# Side-chain swaps in an antibody Fv against a TfoX domain protein

The target was a TfoX N-terminal domain-containing protein.

Target sequence: MSMPRPDEEMKQFFAAVMPSDPHIHIRPMFGNLAGFINGNMFVGLYGQQIFIRLPEDERSRLVEQEGASLFSPMPGKPMKEYVTLPEQWRETPDTITTWIEQSLQWVSAMPEKIPAKKKPSTKKSKDV

Starting Fv, numbered sequentially along each chain: VH: QVQLVQSGAEVKKPGASVKVSCKASGYTSTFYVMNWMRQAPGQGLEWMGWIFALNRVTTYADKFQGRVTFTLDTSISTAYMELSRLRSDDTAVYYCARIDLGSKSDAYYWGQGTLVTVSS VL: DVVMTQSPLSLPVTLGQPASISCRSSQSLLHFFGPQALHWYLQKPGQSPQLLIYLASNRDSGVPDRFSGSGSGTDFTLKISRVEAEDVGVYYCMQNLDDRLTFGQGTKLEIK

Co-folded model of the target and the binder:
Amino acid sequence: MSMPRPDEEMKQFFAAVMPSDPHIHIRPMFGNLAGFINGNMFVGLYGQQIFIRLPEDERSRLVEQEGASLFSPMPGKPMKEYVTLPEQWRETPDTITTWIEQSLQWVSAMPEKIPAKKKPSTKKSKDV
Amino acid sequence: QVQLVQSGAEVKKPGASVKVSCKASGYTSTFYVMNWMRQAPGQGLEWMGWIFALNRVTTYADKFQGRVTFTLDTSISTAYMELSRLRSDDTAVYYCARIDLGSKSDAYYWGQGTLVTVSS
Amino acid sequence: DVVMTQSPLSLPVTLGQPASISCRSSQSLLHFFGPQALHWYLQKPGQSPQLLIYLASNRDSGVPDRFSGSGSGTDFTLKISRVEAEDVGVYYCMQNLDDRLTFGQGTKLEIK
């Protein structure tokens, strides 16, 4: 299976439009990039596409009125809660950042995705 | 193609710290993740955590949280892993392993390993 | 964390015969981009681990076609159609589905 991969220019562009919130975790994902808040994905770069996670009414508005599309990395299987931002918004990068921030606010209110619980260390048992 | 060269073997006493370096050649982008793994003698591979070079965000395995620190000096293309409060069961070969975004394969590039021996 | 379980842990094989190594994960490794986030490494004696198979079934560059990977979800297999002397070492499966990597215990392949 061959997945799309962003070129250097697109990776730099994605990094430049990301909010500066220190709680955002950007990580590589199969040659692409994804952004997480509290363990929940909310934004990413898939080849030349920037996608974000949004509630249904905002997704519908973007798709119907602004030229966004459903995010569907596997053909015919769109990912729920995600949209691909319009390609022409690359000429107005502040618009992209604004919508990423909307996604960030919404997703940051979701329950944290919890890593496996850590057992207490021997050091904690000796604190007095 | 990236090549990773790690610092030489270390002998440490319990309670000390060790800092292992991992120098990359042939690549200058910040779109990579540096992983750190270790392998105790006769044992399997154990993941210690990673650092994303773009923003220096780290994730540490629970076992090492509070004892390990990953840092980068991008001016010399070098990553560092520092492990504190060493114990004899920290004796292992320590590996850096890097994955770059946009790489044609999803391969990690591994350093040659650094033996750290902790003995009293 | 995702637990990776390999079997067998010790695999003596007659030269020229096939070998098969199983890897099971505690949860599905299917990523929403479509790939299986499962990889196979070989650690030859005295060397660092080297990638053999990525995304369950893709051979890395330069890996002989006698190596093949298969599986999906929680069950994965590495096969060697005809074992050669250079195949000796420890085989690890590894998952990178999320931000935390985990390895199987390793399978030591030896020529008997």

All structures and binding outcomes here were computed by a model, not measured.

## Variant 1

Heavy-chain F52Y + N55D + light-chain G34K was flagged as far below the starting design in predicted affinity. Heavy-chain F52, in CDR-H2, had rested against target I26, R27, P28 and L33, while the other two residues only grazed the target. An added hydroxyl may have suited that largely nonpolar patch poorly, but the variant had no reliable pose to confirm it. The start remained the current lead.

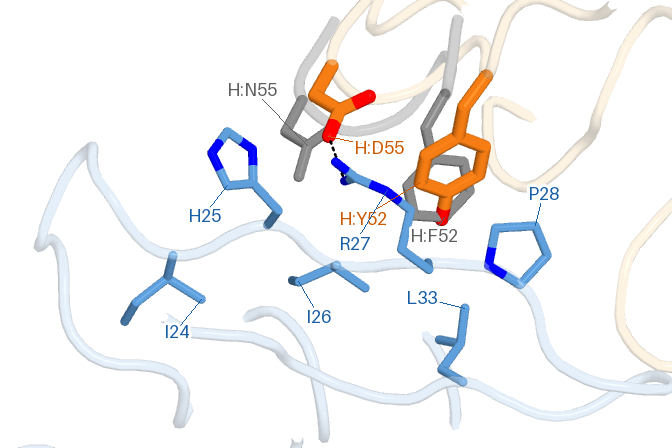
Heavy-chain F52Y + N55D near target I26, R27, P28 and L33, with old side chains gray, new ones orange and target residues blue. These views use one predicted model apiece and draw its polar contacts as dashes; a bond that most other predictions lack is treated as absent in the text.

## Variant 2

Heavy-chain F52W + D106L + light-chain A37Y amounted to a large downgrade in predicted binding and was dropped. Leucine could not keep heavy-chain D106's salt bridge to target R5. The other swaps enlarged residues already touching the target, including light-chain A37 against target F30. Crowding was plausible, though the complex could not be modelled with confidence.

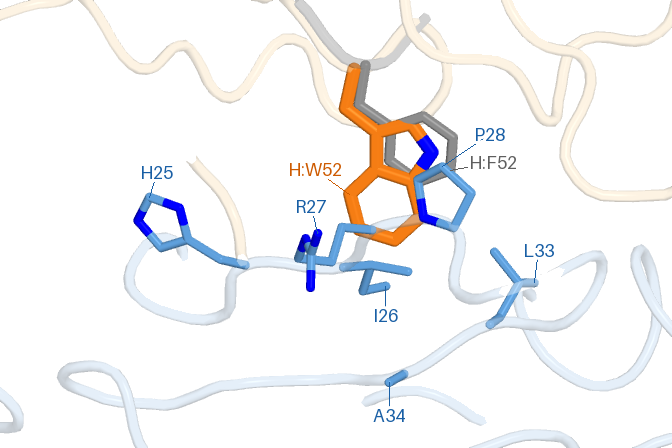
Heavy-chain F52W laid onto the earlier pose, near target I26, R27, P28 and L33.

## Variant 3

Given heavy-chain G102T + light-chain L55W, the variant was expected to fall far short of the current lead. The CDR-H3 glycine had skimmed target R5, K11 and G31, and the CDR-L2 leucine had leaned on target F30. Either site may have lacked room for more bulk, but no dependable pose emerged. Neither swap was kept.

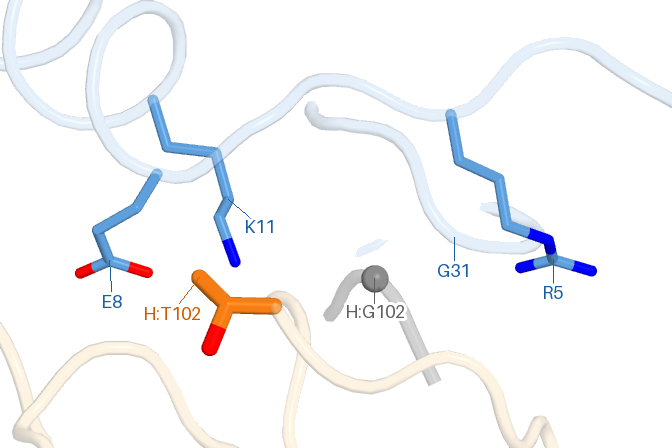
Heavy-chain G102T laid onto the earlier pose, near target R5, K11 and G31.

## Variant 4

The call for heavy-chain S29H + N55W + light-chain P35M was weaker predicted binding, so the current lead stood. Heavy-chain W55 gained packing against target A15, I26 and L33, but the histidine found no steady partner, and light-chain M35 kept target M3 while losing F30. The pose shifted, costing heavy-chain L101 its backbone hydrogen bond to target K11 and its contact with P28. Those losses apparently outweighed the gains.

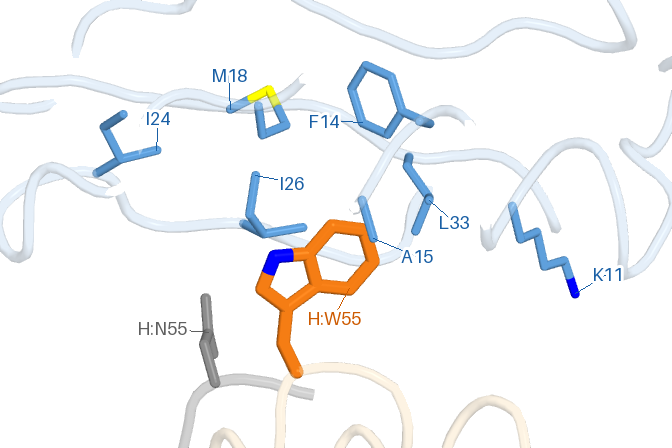
Heavy-chain N55W near target A15, I26 and L33.

## Variant 5

As a result of heavy-chain F31K + N55L, predicted affinity fell sharply, and the pair was discarded. In CDR-H1, F31 had spread its ring across target E8, K11, Q12 and L33. Lysine removed that flat surface and may have been repelled by target K11, although the new pose was too uncertain to tell.

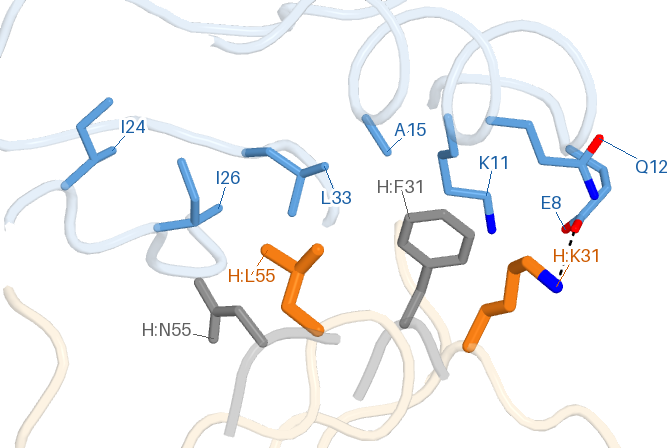
Heavy-chain F31K + N55L near target E8, K11, Q12, I26 and L33.

## Variant 6

Heavy-chain F31E + light-chain D99L was flagged as down in predicted affinity and was not retained. Heavy-chain E31 formed a salt bridge with target K11 but sat near the like charge of target E8. Light-chain L99 still touched target R27. In the shifted pose, heavy-chain L101 lost its hold on target K11, P28 and L33. Taken with variant 5, this suggested that a patch bearing both charges suited a neutral ring better than either charge.

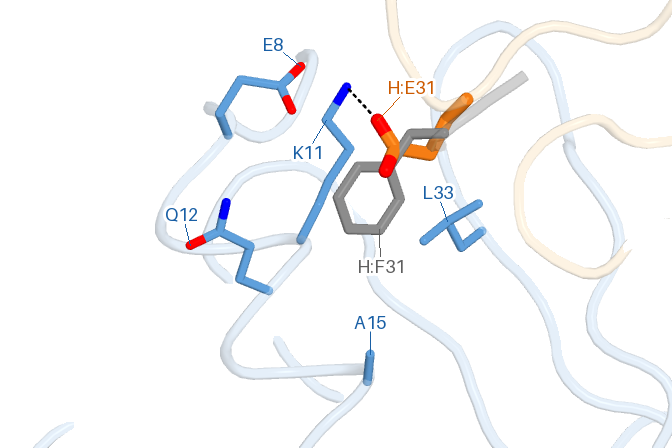
Heavy-chain F31E near target E8, K11, Q12 and L33.

## Variant 7

Heavy-chain L101F + K104D + light-chain F32I was roughly neutral for predicted binding, leaving the current lead in place. Heavy-chain F101 gave up leucine's contacts and merely brushed target F30 and G31, while D104 had no steady partner. Light-chain I32 kept target M79 but lost M29 and M41. As the pose moved, heavy-chain F31 reached target A15 and light-chain F33 reached target M79, perhaps compensating.

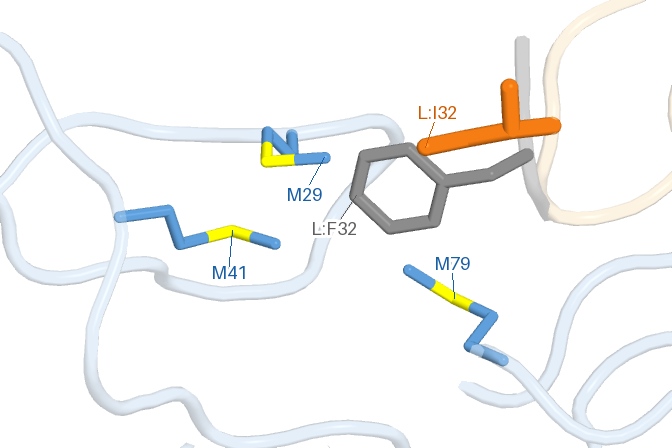
Light-chain F32I near target M29, M41 and M79.

## Variant 8

Given heavy-chain S29R + N55L + light-chain H31L, the variant was expected to bind far less well and was set aside. Light-chain H31, in CDR-L1, had lain against target M29 and F30, whereas the heavy-chain residues made only glancing contacts. Without a trustworthy pose the cause stayed open, though every variant so far lacking heavy-chain N55 had lost ground.

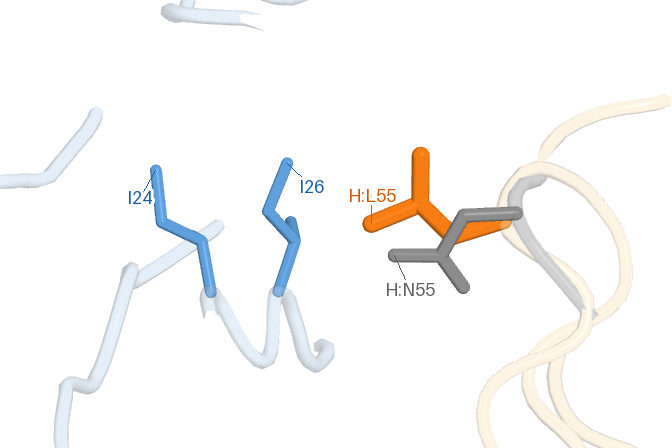
Heavy-chain N55L laid onto the earlier pose, near target I24 and I26.

## Variant 9

For light-chain H31W + F32V + D99Y, the prediction was much weaker binding, and the current lead stayed. In a shifted pose, tryptophan retained histidine's partners, and tyrosine moved from target R27 to P28 and M29. Valine gave up phenylalanine's packing against target M29, M41 and M79. These contacts alone did not explain so large a drop.

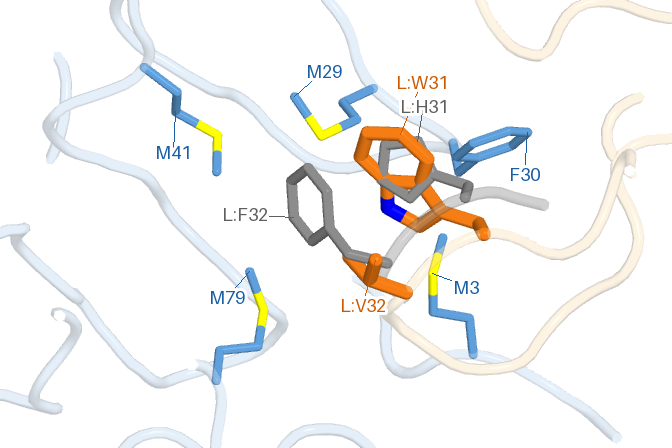
Light-chain H31W + F32V near target M29, F30, M41 and M79.

## Variant 10

With light-chain F32P + L101A, predicted affinity increased, and this variant became the current lead. Proline also abandoned the methionine patch, only grazing target M74, but the pose shifted and light-chain F33 picked up target M79. Light-chain position 101 had no steady target contact before or after. A reshaped loop might have helped, but the contacts did not clearly account for the gain, and neither swap was tested alone.

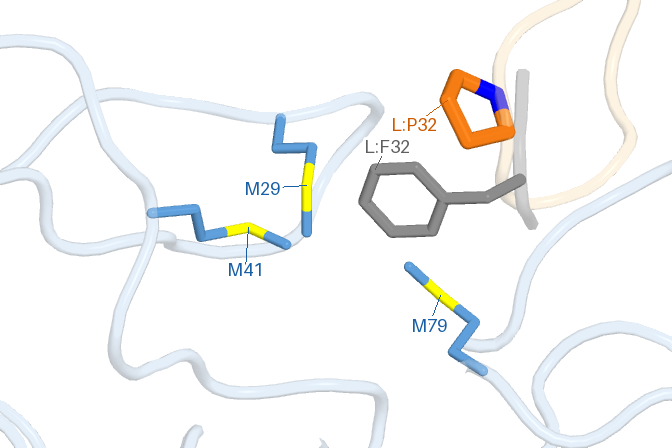
Light-chain F32P near target M29, M41 and M79.

## Variant 11

Heavy-chain G102Q + light-chain F33L + G34L was flagged as steeply down in computed affinity and went no further. In the current lead, heavy-chain G102 shared a backbone-to-backbone hydrogen bond with target G31. Light-chain F33 nestled among target M3, M29, M41, Y46, F51, F71, P73 and M79. Leucine probably filled that hydrophobic site less fully, and replacing the glycines may have strained both loops. No convincing pose was available to check either idea.

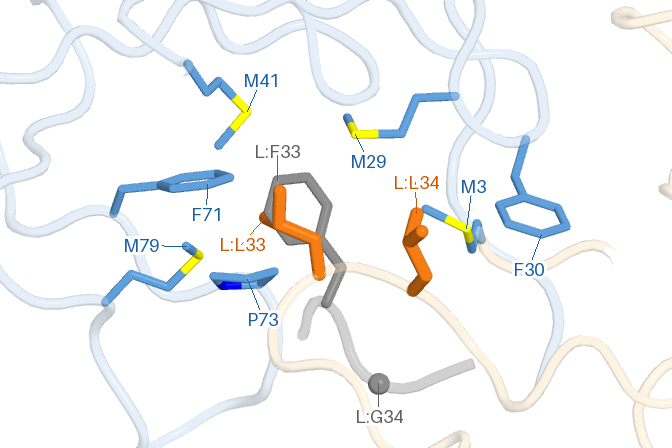
Light-chain F33L + G34L near target M3, M29, F71 and P73.

## Variant 12

Heavy-chain Y27R + light-chain L55I was a downgrade in modelled binding and was left behind. Arginine lost tyrosine's hydrogen bond to target E8 and, despite its complementary charge, formed no lasting contact. Isoleucine lost leucine's packing against target F30 and only brushed M1, suggesting that even side-chain branching mattered here.

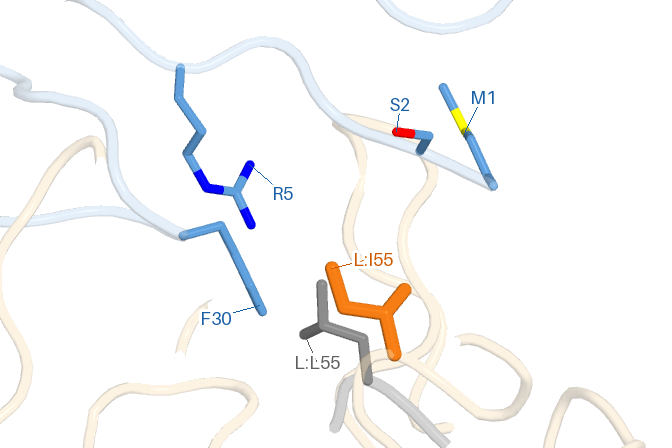
Light-chain L55I near target M1 and F30.

## Variant 13

Given heavy-chain L54Y + V57D + S105P, the variant was expected to surpass the current lead, and it took that place. The old residues had made little or no contact. Now tyrosine reached target A15, proline rested against target R5, and aspartate lightly touched target H25 and I26. A longer reach from CDR-H2 and a stiffer CDR-H3 could both have contributed.

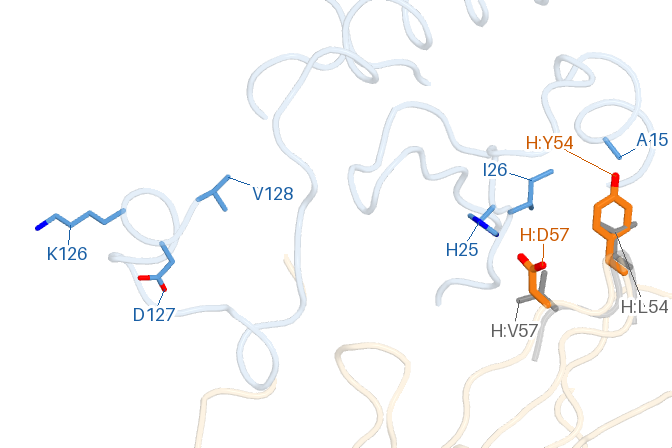
Heavy-chain L54Y + V57D near target A15, H25 and I26.

## Variant 14

The call for heavy-chain T30K + light-chain P32F + D99E was stronger predicted binding, and all three swaps entered the current lead. In a shifted pose, the restored light-chain F32 met target M29, M41, F51, F71, M79 and Y82, a broader patch than at the start. Its neighbour F33 gave up target M41 and M79 for F30 and N32.

Light-chain E99, in CDR-L3, traded aspartate's salt bridge with target R27 for packing against P28 and M29 and a hydrogen bond to the F30 backbone, plausibly through its extra length. Heavy-chain K30 made no steady contact. Since improved variants had both removed and restored light-chain F32, its value may have depended on the surrounding residues.

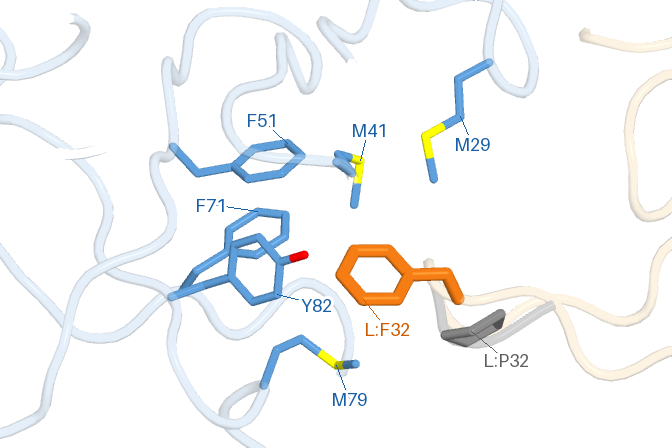
Light-chain P32F near target M29, M41, F51, F71, M79 and Y82.

## Variant 15

As a result of heavy-chain N55D + G102R + P105T, predicted affinity decreased greatly, and the swaps were rejected. Aspartate lost asparagine's hydrogen bond to the target I26 backbone, consistent with losing the amide donor. Arginine lost glycine's backbone bond to target G31, and threonine found no steady partner. Despite some gains elsewhere, heavy-chain F52 lost target L33, and heavy-chain L101 lost target K11 and P28.

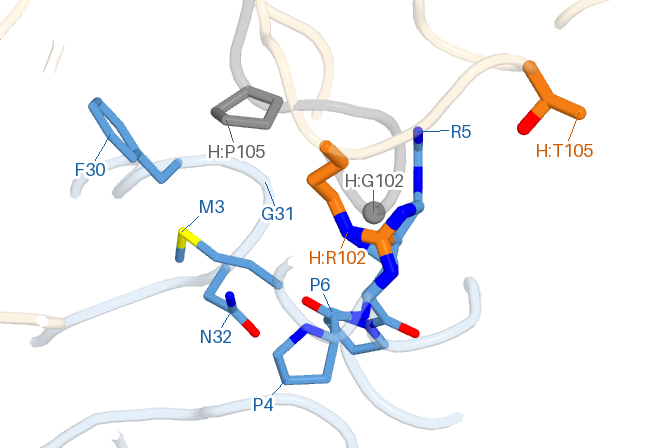
Heavy-chain G102R + P105T, with the old binder laid onto the new pose, near target R5, F30 and G31.

## What the predictions favored

Variant 14 was the best overall, with far better predicted binding than the start and a confidently modelled interface. It carried heavy-chain T30K + L54Y + V57D + S105P and light-chain D99E + L101A.

Final sequence: VH: QVQLVQSGAEVKKPGASVKVSCKASGYTSKFYVMNWMRQAPGQGLEWMGWIFAYNRDTTYADKFQGRVTFTLDTSISTAYMELSRLRSDDTAVYYCARIDLGSKPDAYYWGQGTLVTVSS VL: DVVMTQSPLSLPVTLGQPASISCRSSQSLLHFFGPQALHWYLQKPGQSPQLLIYLASNRDSGVPDRFSGSGSGTDFTLKISRVEAEDVGVYYCMQNLDERATFGQGTKLEIK

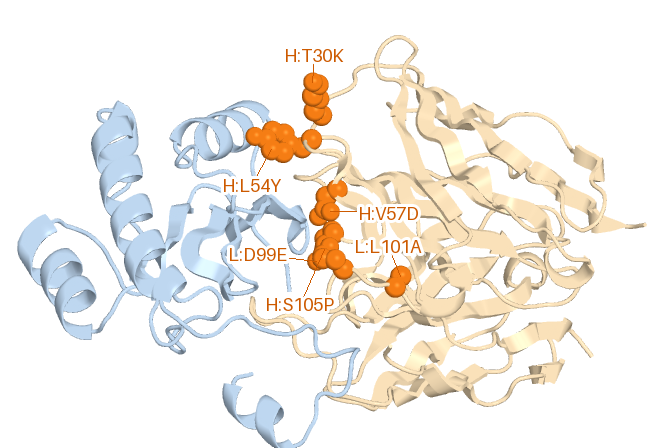
The final complex, with the target pale blue, the binder pale orange and side chains that differ from the start as orange spheres.

The predictions favored aromatic rings at light-chain 32 and 33 against the target's methionine-rich, aromatic patch, with light-chain H31, P35, A37 and L55 around target F30. On the heavy chain, they favored rings at 31, 50, 52 and 54 and leucine at 101, together covering target K11, Q12, A15, I26 to P28, and L33.

Polar contacts completed the modelled fit. Heavy-chain N55 and G102 and light-chain E99 hydrogen-bonded to the target backbone, while heavy-chain D57 and D62 paired with target R27 and K117, respectively.

Because swaps always came in groups, the cautions remained inferences. The predictions disfavored variants with a charge at heavy-chain 31, a larger ring at heavy-chain 52, or a replacement for heavy-chain N55 or G102 or for light-chain H31, F33 or L55.